# Reading a Binder Interface One Mutation at a Time

The target is a PPC domain-containing protein from Bacteria.

Target sequence: MKKSMFMVFMVLSIAVYAQEGMPDVYSVTSQFERIEIVRMKPGTDMLEGLEKFVKEENIKNAVILTGIGSVTDYHFHVVSDKNLPPAEEFPKASVAMDLIAVQGYILNRRIHAHITLSDENSVIGGHLEPGTKALTFFILTIGILPDALEIEHLDNYKL

Starting binder, a 74-residue minibinder: SEMVDDYLKGLDEEEYEYGRELLRLQYKDDADKYIDLLDRFYASAGDEDGPTYDDLSEDEKDMLYRIYDLISQF

This is the structural model for those sequences.
Amino acid sequence: MKKSMFMVFMVLSIAVYAQEGMPDVYSVTSQFERIEIVRMKPGTDMLEGLEKFVKEENIKNAVILTGIGSVTDYHFHVVSDKNLPPAEEFPKASVAMDLIAVQGYILNRRIHAHITLSDENSVIGGHLEPGTKALTFFILTIGILPDALEIEHLDNYKL
Amino acid sequence: SEMVDDYLKGLDEEEYEYGRELLRLQYKDDADKYIDLLDRFYASAGDEDGPTYDDLSEDEKDMLYRIYDLISQF
């Protein structure tokens, strides 16, 4: 009876938010089940490597905490105006740069990651696209979240 | 990629129609070429000889991933 009453209260709370829209700020509480250190060898496409990791390790939910390495090629997108949906640009090149950060999420197996790259003149980056390839390696630290965590739509700005 | 193929070929009708609306809003005058590519993958659900991400030209790969990334967010 107490468990059933708790479940009804939780369902009613979610339904109220869905009808009125999501709160301006909300949080999802969790803990990492484990940390995975994922290494990708020279020539690896970062998105393909992450897709392989998700499939082979059966990862549903995770946080991409950091990553380092270097690239031979980059492809990412950036917002280019303030509209919703924003206009986007898709910088793409075959050049050497250091990978100084990878950050993001795995949301119900979907990868949403941002990268930061540098060379001696500039720092660039944005939303990871296919075609960002390792020169030396990519080494990423990924915190694995429980499968039951409901974060699939965390990056949905319409909610 | 297999994830892109599986997602787009697995859309139900409601998700597919919403995806078309998202593409119109995002790409405006260019939306038709994105929608044509989505339609091609959606219509091929269950067809082992249907198109795949890996078999596309580089420009179409870029476009299909943009479609996947946009729609799967919502």

Everything said here about structure and binding comes from computational prediction, not from laboratory measurement.

## 1. L25I + Y65H + Q73L

What happens if the starting design, the first incumbent, takes three mutations at once: L25I on binder helix 2, with Y65H and Q73L on helix 4? This candidate strongly underperforms the incumbent in silico, so the starting design stays in place. Before the change, binder L25 rests on target P85, Y65 lies against target L47 and P130, and the side chain of Q73 hydrogen-bonds to the backbone of target D155. Afterwards, the model can't place the binder with any confidence, so there are no new contacts to read. One plausible factor is that leucine can't form the polar contact glutamine makes at position 73, but the three mutations arrive together and none can be blamed alone.

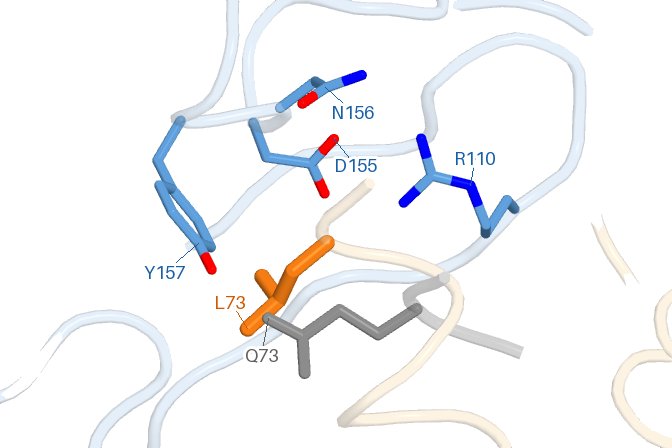
Close-up of Q73L, with the old side chain in gray, the new one in orange and target residues R110, D155, N156 and Y157 in blue. These views use one predicted model apiece and draw its polar contacts as dashes; the discussion ignores those that don't recur across predictions.

## 2. E2A + D62A + Y68R

Can the binder give up two acidic side chains, E2 in its N-terminal loop and D62 on helix 4, while Y68 on helix 4 becomes arginine? Yes: predicted affinity increases, and this candidate becomes the new incumbent with all three mutations carried forward. The cost is visible, since E2 had a salt bridge with target K55 and D62 had one with target K92. In exchange, A62 rests against target P130, and R68 forms a salt bridge with target E51, where Y68 had made only slight contact with target R110. The whole pose shifts too, bringing binder M3 against target V54 and K55. The new pairing of opposite charges at R68 probably helps, though the trial doesn't separate it from the other two changes.

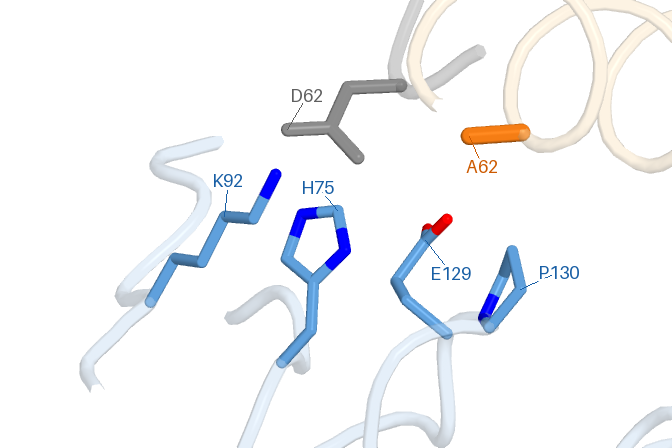
Close-up of D62A, with target residues H75, K92, E129 and P130.

## 3. M3I + R66K + S72P

How does the new incumbent respond to M3I on helix 1 combined with R66K and S72P on helix 4? The modelled interface deteriorates badly, and the incumbent is kept. In the incumbent, binder M3 lies against target E51, V54 and K55. R66 covers target F90 and forms a salt bridge with target E129, while S72 hydrogen-bonds to target R110 and E152 and, through its backbone, to target H153. The candidate has no reliable predicted placement, so the fate of each contact is unknown. Proline lacks serine's hydroxyl and is a poor fit within most helices, which may contribute, but the other two mutations could matter as much.

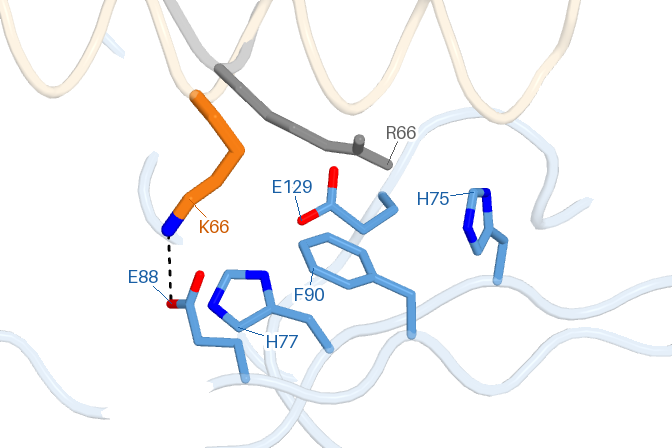
Close-up of R66K, with target residues H75, H77, E88, F90 and E129.

## 4. M3Y

What if position 3 changes alone, from methionine to tyrosine? Predicted affinity falls steeply, and the incumbent remains. M3 had been touching target E51, V54 and K55; Y3 leaves all three and settles against target R109 instead. Further along the binder, the salt bridge from E58 to target K92 disappears, as does the backbone hydrogen bond from S72 to target H153. A likely reason is that the bulky, rigid aromatic ring doesn't fit where the slimmer, flexible methionine did.

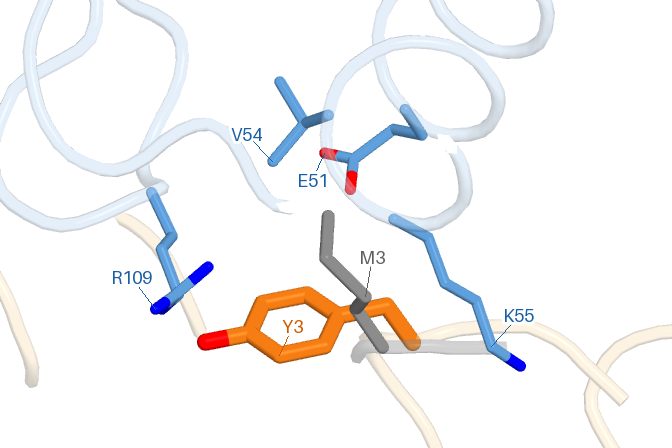
Close-up of M3Y, with target residues E51, V54, K55 and R109.

## 5. D69E

Aspartate and glutamate carry the same charge, so does D69E on helix 4 make any difference? It does: the candidate underperforms in silico, though not by the widest of margins, and D69 stays in the incumbent. The longer E69 still sits against target R110 and even adds a hydrogen bond to target H127, while binder L25 regains contact with target P85. Against those gains, E58 loses its salt bridge with target K92 and S72 loses its backbone hydrogen bond to target H153. Since charge is unchanged, the extra length is the probable culprit.

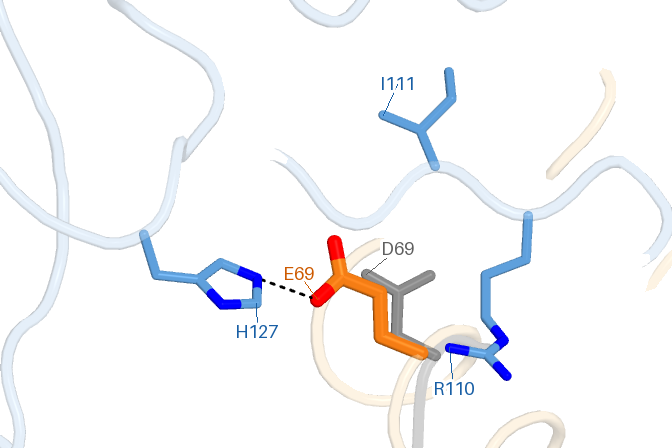
Close-up of D69E, with target residues R110, I111 and H127.

## 6. D12L

Does a loop residue with no steady contact to the target matter? Here the mutation is D12L, which swaps a charged side chain for a greasy one. It is predicted to be very damaging, and the incumbent is unchanged. D12 touches nothing on the target consistently, and the candidate has no dependable pose to compare. The contacts therefore don't explain the result. They do show that lying outside the interface doesn't make a position free to change.

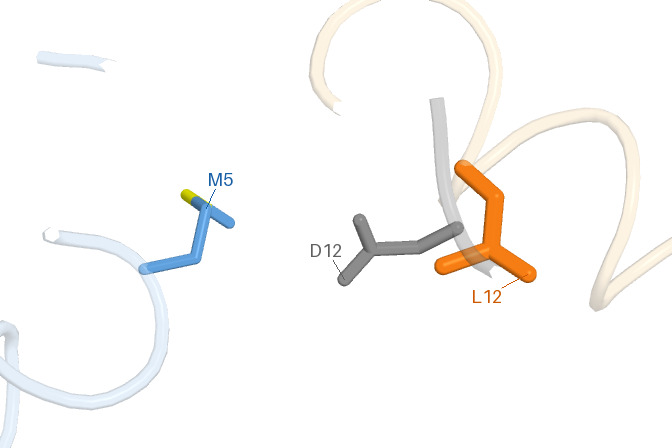
Close-up of D12L laid onto the incumbent's pose, with target residue M5.

## 7. S72F

Could a large aromatic side chain at position 72, near the end of helix 4, do more than a small serine? As a single mutation, S72F makes the modelled interface far worse, so the serine stays. F72 does find surface to lie on, touching target N108 and R110. But the hydrogen bonds from S72 to target R110, E152 and H153 are gone, and so are several contacts elsewhere, including those from binder S1 to target K55 and from E58 to target K92. The inference is that phenylalanine, large and nonpolar, can't replace what a small polar side chain does here.

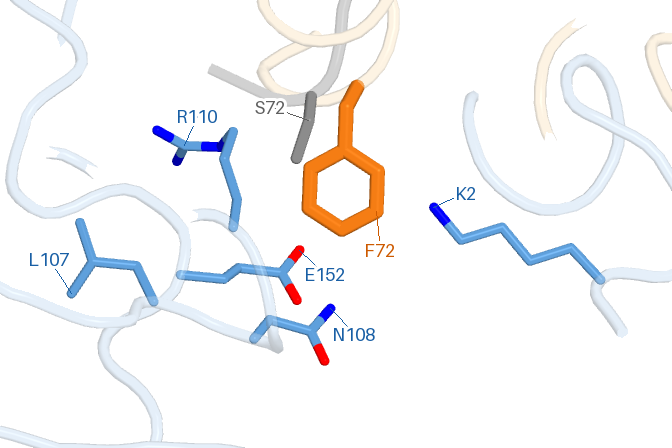
Close-up of S72F, with target residues K2, L107, N108, R110 and E152.

## 8. F74D

The binder's last residue, F74, sits in a terminal loop near a positively charged target residue, K158. Would an acid do better there? With F74D, predicted affinity drops heavily, and the incumbent holds. D74 does form the salt bridge with target K158, and its backbone hydrogen-bonds to target N156. What it gives up is the broad contact F74 made with target N156, Y157 and K158, and S72 also loses some of its hold on the target. One charge pair apparently doesn't make up for a lost aromatic surface.

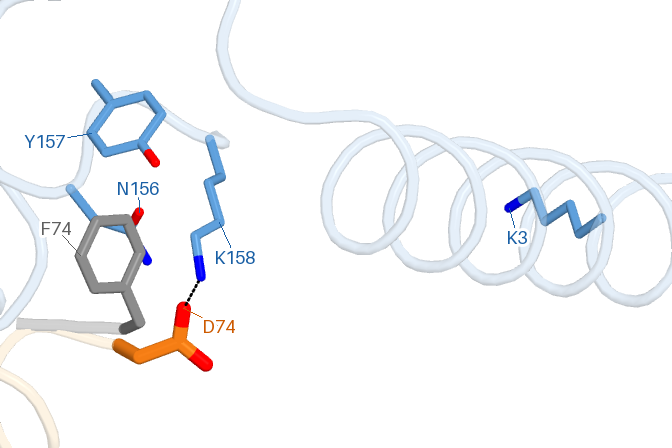
Close-up of F74D, with target residues K3, N156, Y157 and K158.

## 9. Q26R + R66K + S72N

What does the incumbent make of Q26R on helix 2, together with R66K and S72N on helix 4? This candidate falls far short of it in silico, and none of the three is adopted. R26 looks good on paper: it keeps the hydrogen bond to the backbone of target P86, touches target P85 and adds a salt bridge with target E88. K66, however, pairs with target E88 and loses both target F90 and target E129, and N72 makes only slight contact with target R110. Asparagine is polar like serine but larger, which may be why the hydrogen bonds at 72 vanish. Which mutation does the most harm can't be settled from this trio.

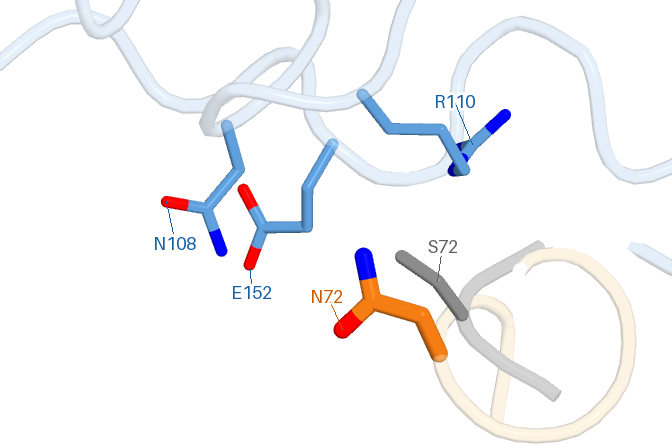
Close-up of S72N, with target residues N108, R110 and E152.

## 10. Q73S

If position 73 needs a polar side chain, will a shorter one do? Q73S tests this alone, and the candidate underperforms, though less severely than many; Q73 is retained. The backbone of S73 still hydrogen-bonds to target H153 and adds a bond to target N156. The side-chain hydrogen bond to the backbone of target D155 is lost, along with the contact against D155 itself. Serine is probably too short to reach what glutamine reaches.

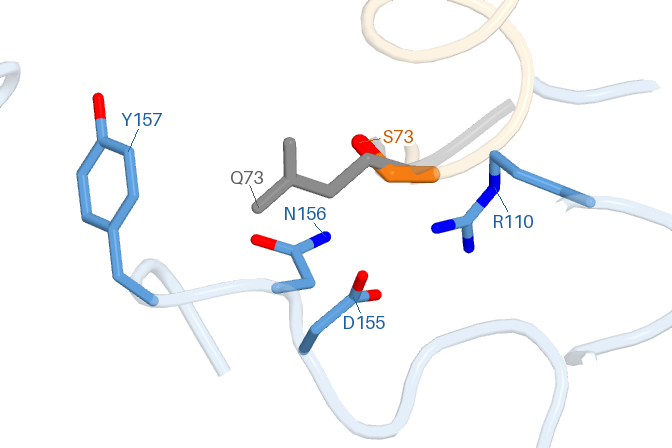
Close-up of Q73S, with target residues R110, D155, N156 and Y157.

## 11. F74Y

Is any aromatic ring good enough at position 74? F74Y keeps the ring and adds a hydroxyl, yet it is predicted to be highly damaging, and phenylalanine stays. Y74 still touches target N156 and K158 but no longer target Y157. Nearby, S72 loses both its contact against target R110 and its backbone hydrogen bond to target H153. The added polar group seems unwelcome here, though the contacts alone hardly account for so large a drop.

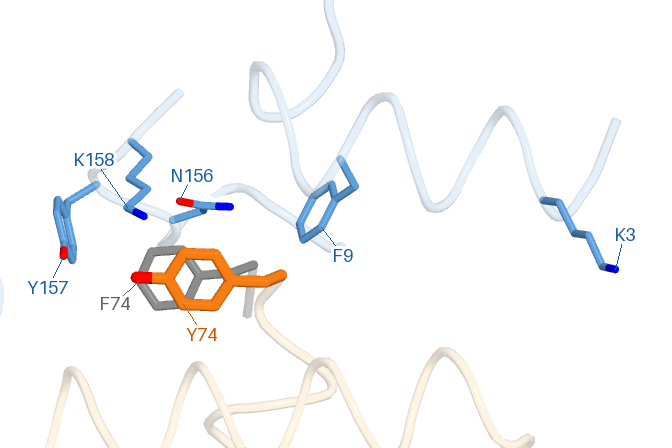
Close-up of F74Y, with target residues K3, F9, N156, Y157 and K158.

## 12. E14Q

What does removing one negative charge from helix 2 do, when the shape barely changes? E14Q lowers predicted affinity, by a plain rather than drastic amount, and E14 is kept. E14 had rested against target M5, and Q14 makes no steady contact with the target. Binder L25 and Q26 both gain contact with target P85, while E58 loses its salt bridge with target K92. As the two side chains are nearly the same size, the missing charge is the likeliest difference, but how it acts isn't clear from the contacts.

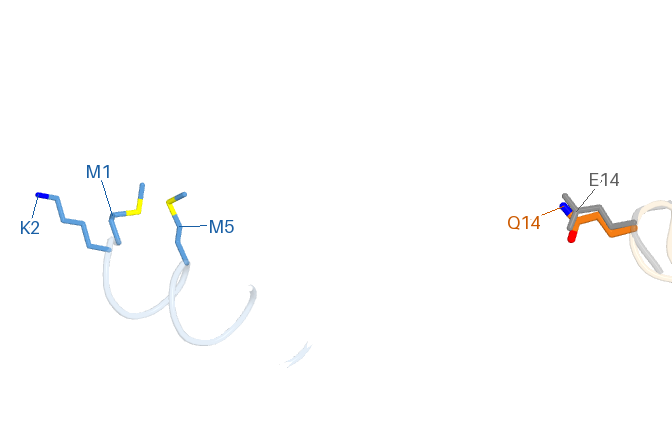
Close-up of E14Q, with target residues M1, K2 and M5.

## 13. M3A + E17K + Q73N

Can the binder tolerate M3A on helix 1, E17K on helix 2 and Q73N on helix 4 together? Not according to the model: the interface deteriorates greatly, and the incumbent carries on. The pose shifts. A3 retains only a backbone hydrogen bond to target E51, losing the side-chain contact M3 made with target E51, V54 and K55. Position 17 has no steady target contact before or after. N73 gains hydrogen bonds to target H153 and D155, yet S72 loses contact with R110 and H153. Alanine's small side chain probably covers too little surface at position 3, but the shared trial leaves the blame undivided.

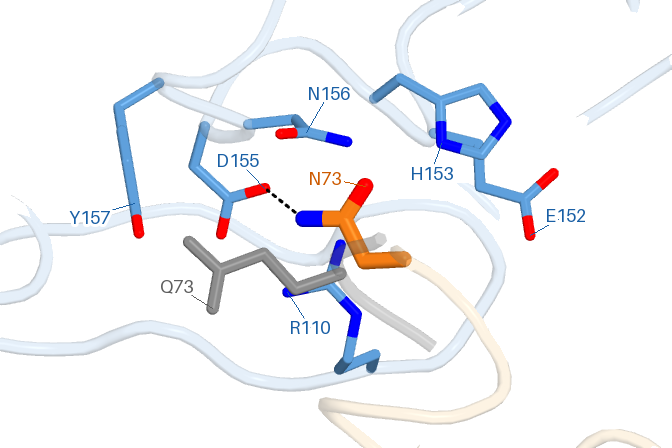
Close-up of Q73N, with target residues R110, E152, H153, D155, N156 and Y157.

## 14. D59Y

D59 on helix 4 makes only slight contact with target K92. Is there room for a tyrosine? D59Y is predicted to be severely damaging, and the aspartate remains in the incumbent. No trustworthy pose emerges, so the new side chain's surroundings can't be described. One reasonable inference is that a negative charge near the positively charged K92 is worth keeping, and tyrosine gives it up.

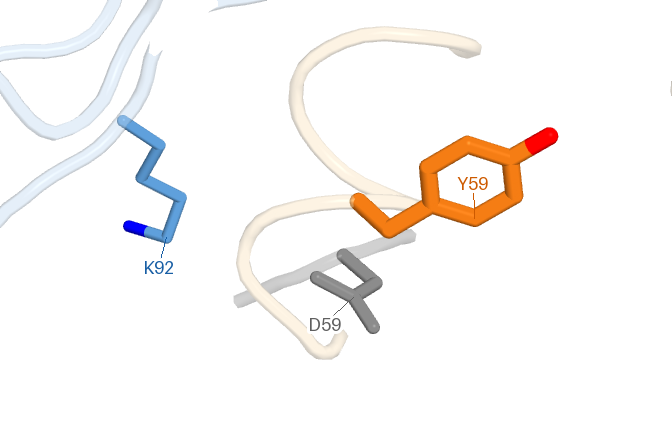
Close-up of D59Y, with target residue K92.

## 15. D69N + S72F + Q73I

How does the end of helix 4 cope with D69N, S72F and Q73I all at once? The candidate underperforms by a wide margin, and the incumbent survives intact. These three residues had met target R110, E152, H153 and D155, largely through polar contacts. The model gives no confident arrangement for the replacements. Two of them are nonpolar, which suits a polar patch poorly, though their separate effects can't be told apart.

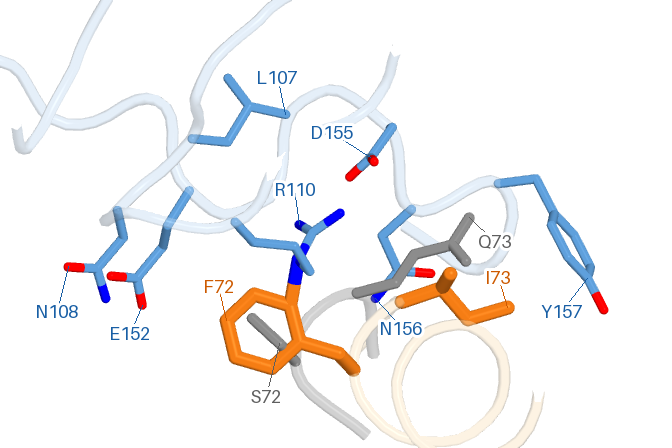
Close-up of S72F and Q73I, with target residues L107, N108, R110, E152, D155, N156 and Y157.

## 16. Q26M

Target P85 and P86 look like a greasy spot, so would methionine on helix 2 suit them better than glutamine? Tested alone, Q26M sends predicted affinity sharply down, and Q26 keeps its place. M26 does rest against target P85, but the side-chain hydrogen bond to the backbone of target P86 is lost. The pose shifts as well, and binder R66 trades its salt bridge with target E129 for one with target E88. Methionine has no group to replace that hydrogen bond, which is a likely part of the loss.

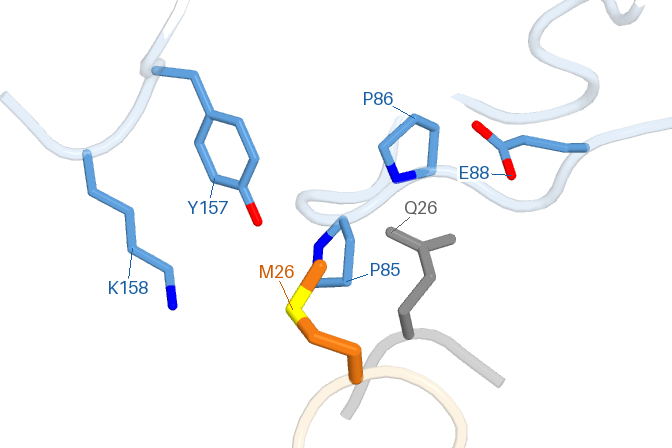
Close-up of Q26M, with target residues P85, P86, E88, Y157 and K158.

## 17. Y18K

Y18 on helix 2 has no steady contact with the target. What does replacing it with lysine, a charged side chain, change? Here the candidate outperforms the incumbent in silico and takes its place, with Y18K carried forward. K18 makes no steady contact with the target either. The contacts don't explain the gain, so the mutation is best recorded as predicted to be advantageous for reasons unseen at the interface.

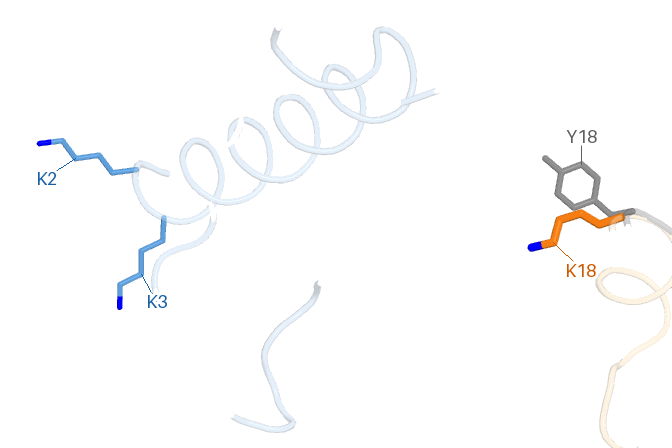
Close-up of Y18K, with target residues K2 and K3.

## The best design

The last incumbent is the best of the series. It differs from the start by E2A, D62A, Y68R and Y18K, and its predicted affinity is far higher than the starting design's.

Best binder: SAMVDDYLKGLDEEEYEKGRELLRLQYKDDADKYIDLLDRFYASAGDEDGPTYDDLSEDEKAMLYRIRDLISQF

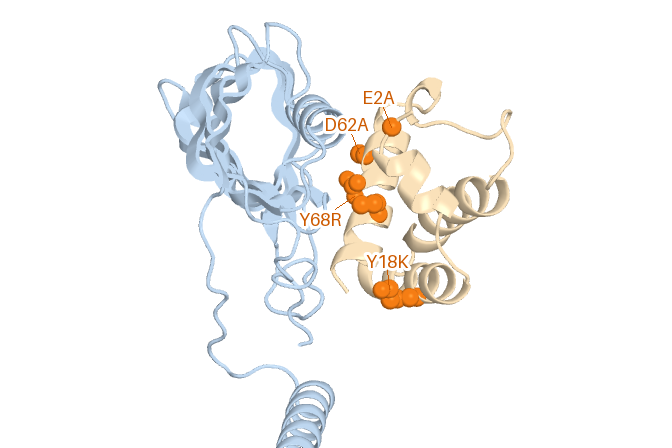
The whole complex, with the target in pale blue, the binder in pale orange and the side chains that differ from the start shown as orange spheres.

## What this target wants from a binder

The predictions favor a binder whose helix 4 carries most of the interface. Near its end, position 72 wants a small polar side chain that can hydrogen-bond around target R110 and E152; phenylalanine alone does badly, and proline and asparagine fail in company. Position 73 favors glutamine, long enough to reach the backbone of target D155; serine alone is worse, and no mixed candidate with another residue there succeeds. Position 74 wants a plain phenylalanine against target N156, Y157 and K158, not an acid or even a tyrosine.

Charge needs matching to the local surface. An arginine at 68 pairs with target E51, and arginine at 66 meets both target F90 and E129; lysine there appears only in losing combinations. Aspartate suits 59, beside target K92, and 69, beside target R110, where even glutamate is worse.

On the other helices, position 3 favors methionine, flexible and greasy, against target E51, V54 and K55. Position 26 favors glutamine, which bonds to the backbone of target P86; methionine loses that bond.

What to avoid is bulk or grease in place of small polar groups, and the assumption that a new contact means a better binder. Residues away from the target deserve equal care: D12L is predicted to hurt badly and Y18K to help, and the contacts explain neither.